Student: The target is a DUF985 domain-containing protein from Vibrio.

Target sequence: MKGAEYWLDHLKLEAIELGGFFGEGEASNEIIPQQALPDRFHSDRRFYSNNYYMLARDLASPTPSSRLALHQLNQDEQWFFLQGSALKLYLFLSNGEFKEITVGDKLELDQVLLCSAPHSTWFGAELQDDSDFALCACSLAPEWDPEDSITPTESDIQQLISDYPEQADIIKRLAFGAKS

Starting minibinder: MTEEERRLLPVARLAVRLFRRRREGSGSGSDEDEEDKAAYRAARAQLTPEQKAMLRKMYRRLQAQQ

In silico complex, binder last:
């Protein structure tokens, strides 16, 4: 019965601007040279980097504690459930489809223990309504660098709402990282 | 602040300026931005895995400071 505060303290998680709580994991010691990577990568990269990520309802935070703001990554991001309850991952796919994935351990409720957020698509997440917290690991290949994260402008948010009108409420809840 | 953190702070601040947010409405993929990106990538290339992890941690902390 370990609560969110236990994981925050023992994994040394820290609040991040995109929301939720983040902790650095391991990274590969081996390097892929830039010329062997897709053009969207602009430097040599190690094979992977991992991190912890937690959403929580009742932890103090300078940013939303139970939501991950919409953003894109240059990498595919693998999500692995570790502890707690469930979070919802929202994917606005490049083919125009919307996909909602519930990450958690109640497989009888169609939750999944692992899934992927594809590169170069807008995505975000939020803690499921009845959940106190959800702790995941994430893996990125190749390793993450700050230049790989893309936050939306207000124009991007407006375009998303126009393209996904049925998900406007979700988009608005996850737009807190955008600026005019 | 440790001496290693002091050495990495300028690189982390540069990363925050360059990558935290896309600038809205700006047509400025300017020469200054590209020079700064090149400097960042050159500095990053010199770092060990441990130094890169520290850089990423410092980057996230600076983002949280407004």

All structures here are computer models, and the binding outcomes are predictions drawn from them, not measurements.

Does E24Y/R44Y compromise recognition of the target?

Tutor: Yes, predicted recognition is badly compromised. In the starting template, binder Glu24 on helix 1 hydrogen-bonds to target Ser155, while Arg44 on helix 2 forms salt bridges with target Glu143 and Asp145. Tyrosine cannot supply those bridges, but the mutant has no reliable placement, and either mutation could be responsible.

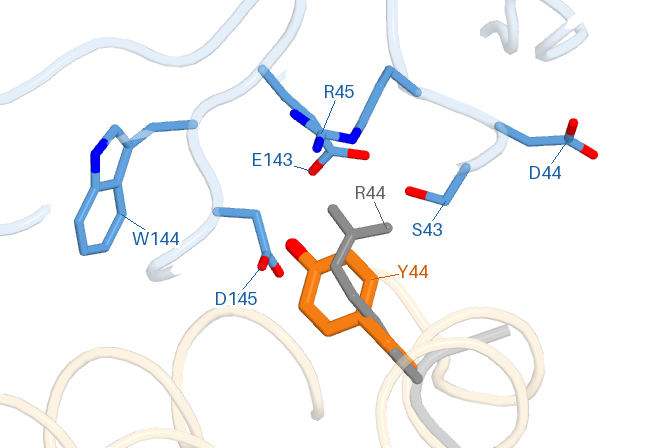
R44Y overlaid on the template's pose near target Glu143 and Asp145, with the old side chain gray, the new one orange and target residues blue. These views use one predicted model apiece and draw its polar contacts as dashes; the text counts only contacts that most of the models share.

Student: Suppose someone swapped in F19P. Would that be an upgrade for binding?

Tutor: No, a predicted downgrade. Binder Phe19 on helix 1 rests against target Pro146 and Glu147. The mutant's position is uncertain, but proline lacks a backbone NH and may distort the helix.

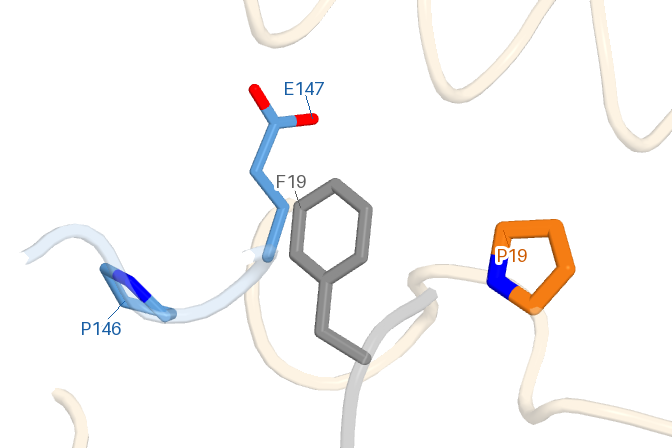
F19P overlaid on the template's pose beside target Pro146 and Glu147.

Student: Does R20K help or hurt?

Tutor: Neither, by prediction, so the template stays. Lysine on helix 1 still touches target Glu17, but loses arginine's salt bridge there and a backbone hydrogen bond to target Thr151. A new bridge from binder Lys57 to target Glu14 may compensate.

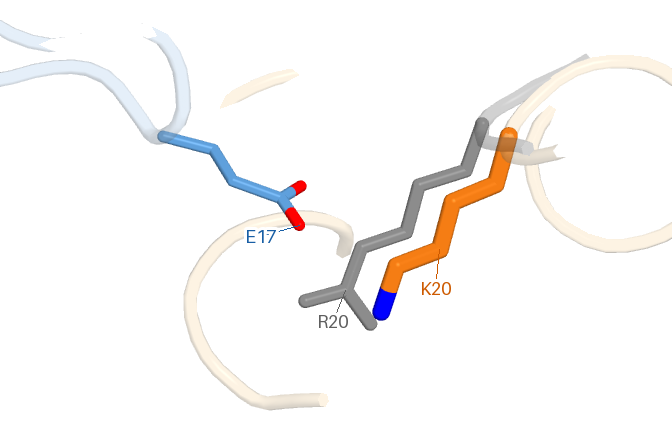
R20K beside target Glu17.

Student: So if I introduce F19W/E24R, does binding go down?

Tutor: Yes, predicted binding drops. A larger ring replaces the one against target Pro146, and the charge reverses where the binder meets target Thr153, Ser155 and Ser180. The new contacts are too uncertain to blame either mutation.

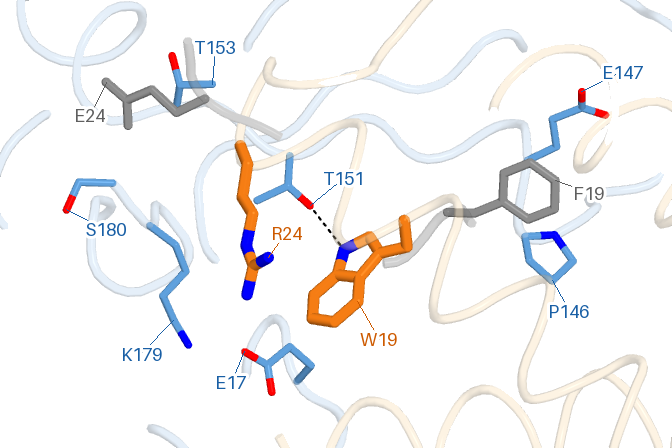
F19W/E24R with target residues including Pro146, Glu147, Thr153 and Ser180.

Student: Does Y40S/R56A strengthen or weaken the complex?

Tutor: It weakens the modeled complex greatly. Binder Tyr40 on helix 2 hydrogen-bonds to target Asp145. Arg56 on helix 3 pairs with target Glu24 and Glu143 and leans on Trp144. The shorter replacements probably cannot reach these partners, though no dependable arrangement emerges and their effects cannot be separated.

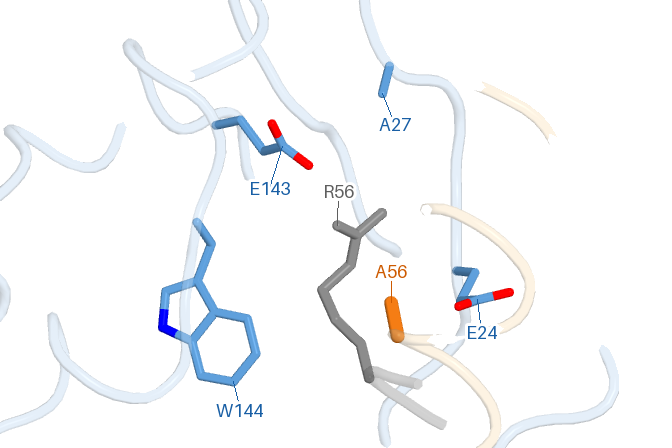
R56A near target Glu24, Glu143 and Trp144.

Student: Does R22W compromise recognition?

Tutor: Yes, severely, the prediction says. Binder Arg22 on helix 1 lies against target Ile150. A rigid ring may fit worse than a flexible, charged chain, but with the mutant's placement unresolved, the contacts do not explain so large a loss.

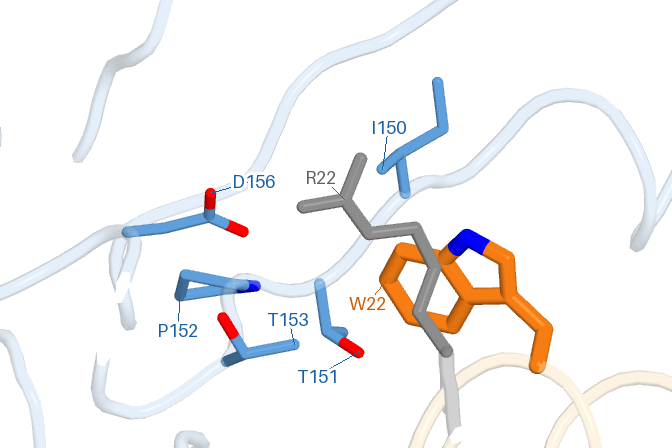
R22W overlaid on the template's pose near target Ile150, Thr151 and Pro152.

Student: Would swapping in F19L/R60Q be an upgrade?

Tutor: No, a large predicted downgrade, with no trustworthy docking. Binder Arg60 on helix 3 lies across target Ile16, Phe22 and Trp144 and pairs with target Glu24. Glutamine is shorter and neutral, which could matter, but Phe19 loses its ring at the same time.

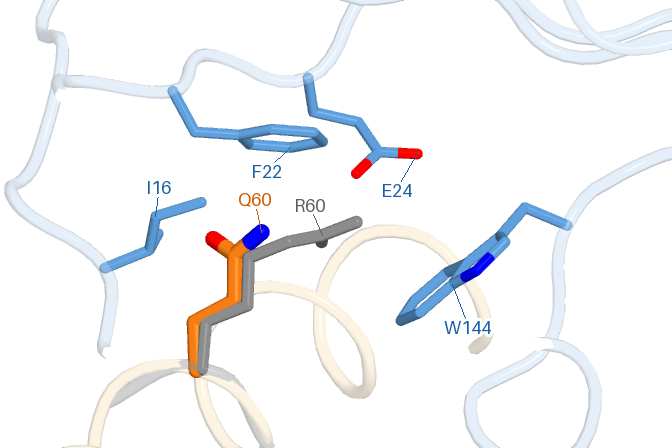
R60Q overlaid on the template's pose near target Ile16, Phe22, Glu24 and Trp144.

Student: Does R41K help or hurt?

Tutor: It is predicted to hurt. Binder Arg41 on helix 2 touches target His42 and forms a salt bridge with Glu147. Lysine keeps the charge, so arginine's reach and flat tip may matter, although the mutant's contacts are uncertain.

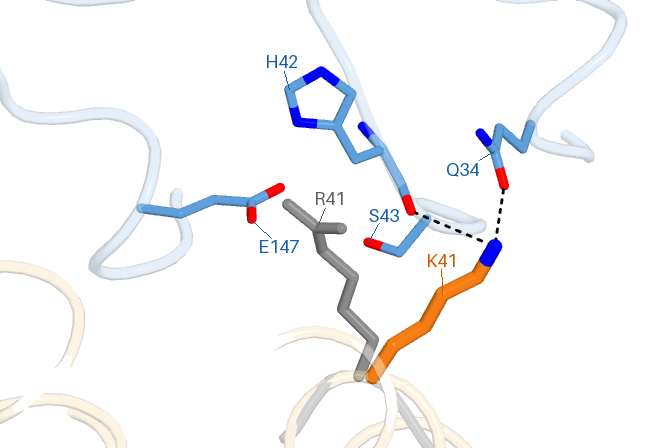
R41K near target His42 and Glu147.

Student: If I introduce K52V, does binding go down?

Tutor: No, predicted binding goes up, and this mutant becomes the template. Binder Lys52 on helix 3 pairs with target Glu143 but also sits near the positive target Arg46. Valine only grazes Glu143. Relief from repulsion plausibly outweighs the lost salt bridge.

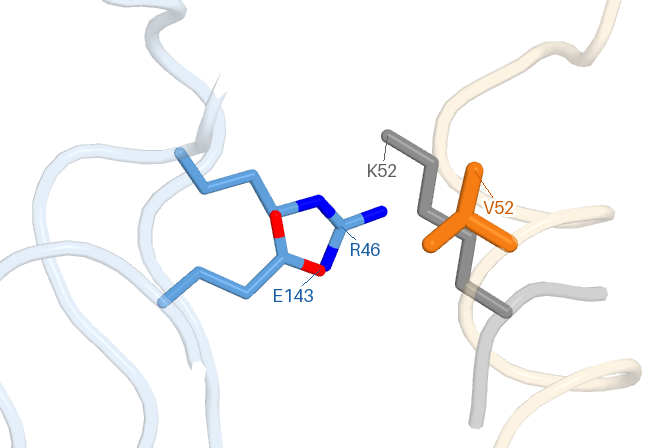
K52V beside target Arg46 and Glu143.

Student: Does R41W/R56K strengthen or weaken the complex?

Tutor: It weakens it sharply in the prediction. Binder Trp41 spreads over target His42, Ser43, Asp145 and Glu147, but has no charge for the Glu147 bridge. Lys56 keeps target Glu143 and Trp144 and hydrogen-bonds to the latter's backbone, yet loses target Glu24. Each mutation gives up a charge pair, so either could contribute.

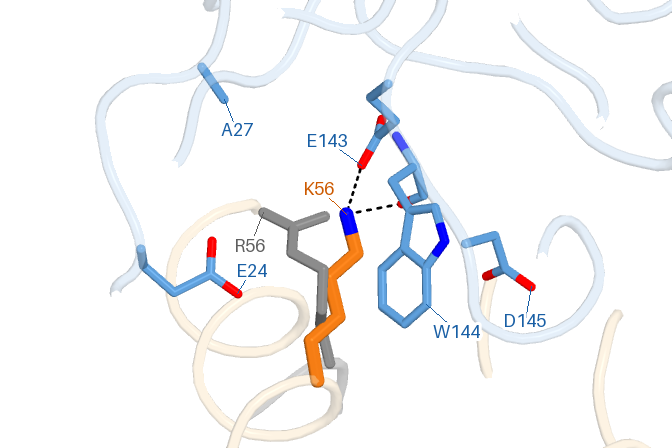
R56K near target Glu24, Glu143 and Trp144.

Student: Does R44F compromise recognition?

Tutor: Yes, predicted recognition falls steeply, and the binder's placement becomes unreliable. Phenylalanine can neither pair with target Glu143 and Asp145 nor hydrogen-bond to the target's Asp44 backbone. As with the earlier tyrosine, a neutral ring seems ill-suited to this acidic patch, even though it would remove repulsion from target Arg45.

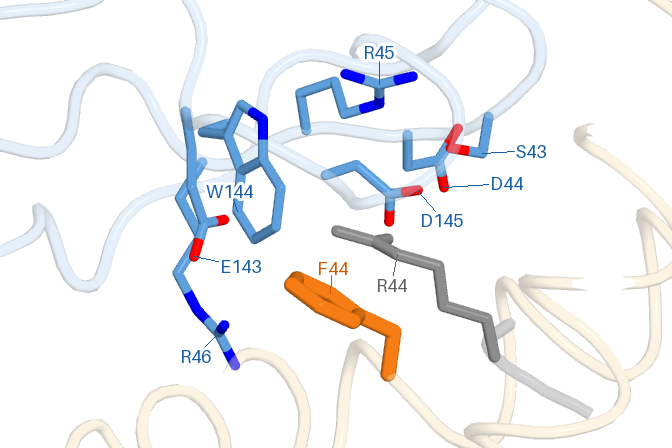
R44F among target Asp44, Arg45, Glu143 and Asp145.

Student: Suppose someone swapped in R41W alone. An upgrade?

Tutor: No, a major predicted downgrade. The ring again makes broad contact without the bridge to target Glu147, and binder Glu24 parts from target Ser155. This mutation suffices for a loss like the double mutant's, leaving R56K's own effect unknown. Wider contact apparently cannot replace arginine's pairing.

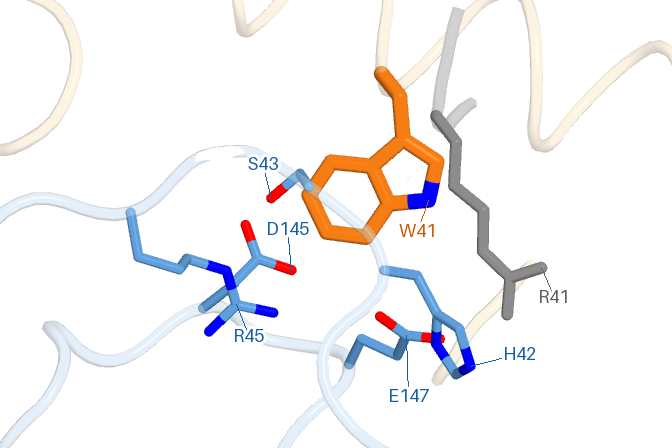
R41W among target His42, Ser43, Asp145 and Glu147.

Student: Does K57R help or hurt?

Tutor: Neither, as modeled, so it is not kept. Binder Lys57 on helix 3 has no lasting contact in the template, and arginine only brushes target Glu24, probably too lightly to matter.

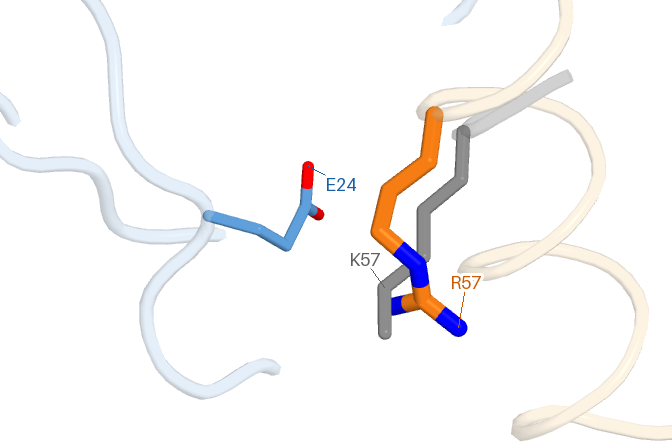
K57R near target Glu24.

Student: So if I introduce F19A/A64L, does binding go down?

Tutor: No, it is predicted to rise, and both mutations join the template. Ala19 gives up the contacts with target Pro146 and Glu147. At the end of helix 3, where alanine just grazes target Ala15, Leu64 settles against Ala15 and Ile16, a suitably hydrophobic spot. The binder also shifts: its Arg22 hydrogen-bonds to the target's Pro146 backbone, its Tyr40 and Arg41 press against Glu147, and its Arg20 leaves target Glu17. Neither mutation can take sole credit, but Phe19 is dispensable in this combination.

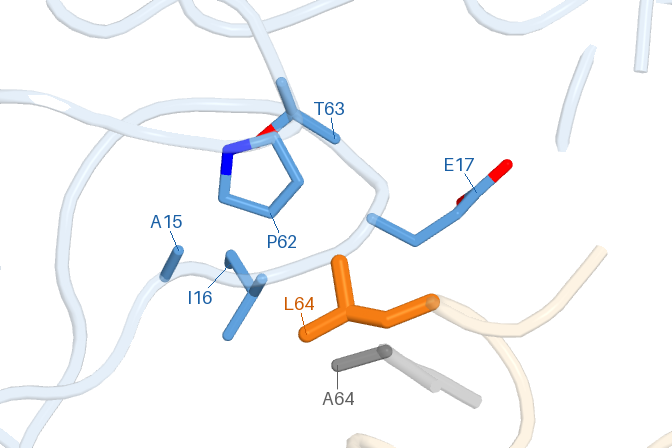
A64L beside target Ala15, Ile16 and Glu17.

Student: Does A53D strengthen or weaken the complex?

Tutor: It strengthens the predicted complex greatly and is carried forward. Binder Ala53 on helix 3 makes no steady contact, whereas aspartate forms a salt bridge with target Arg46. Binder Arg56 now also lies near Arg46, but the new attraction seems to outweigh that repulsion.

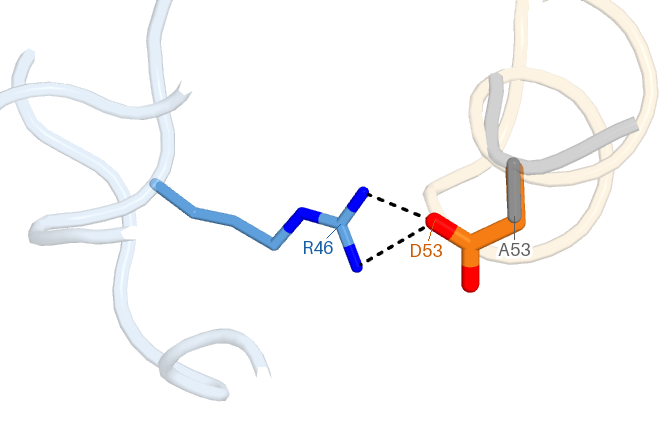
A53D beside target Arg46.

Student: Which design is best overall?

Tutor: The one combining F19A, K52V, A53D and A64L. It is predicted to bind far better than the start, with a confidently modeled interface.

Its sequence is: MTEEERRLLPVARLAVRLARRRREGSGSGSDEDEEDKAAYRAARAQLTPEQVDMLRKMYRRLQLQQ

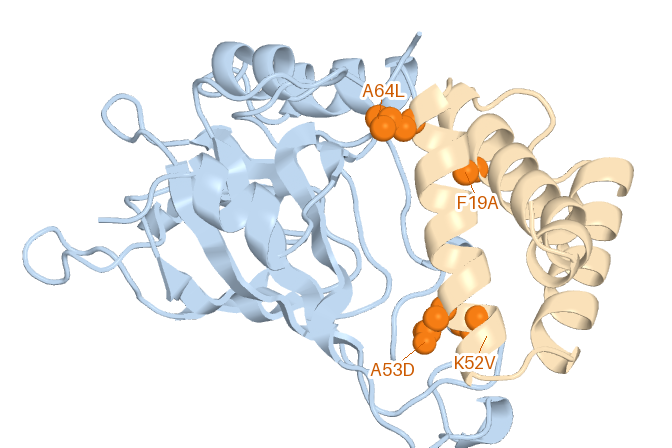
The final complex, with the target pale blue, the binder pale orange and side chains that differ from the start as orange spheres.

Student: What does this target want from a binder?

Tutor: The predictions favor charges matched to each local patch, mainly along helices 2 and 3. Binder Arg41 pairs with target Glu147, and Arg44 with Glu143 and Asp145. Binder Arg56 and Arg60 pair with target Glu24 while resting against the rings of Trp144 and Phe22, respectively, though both were changed only alongside other mutations. Near target Arg46, the preference reverses: neutral valine at binder position 52 and acidic aspartate at 53.

Around these, binder Tyr40 hydrogen-bonds to target Asp145, Tyr59 covers target Trp144 and Pro146, and Gln63 hydrogen-bonds to target Glu17, although none was tested alone. Leucine at binder position 64 is favored together with alanine at 19.

On the binder, the predictions argue against aromatic rings at 22, 41 and 44, lysine at 41 or 52, and proline at 19.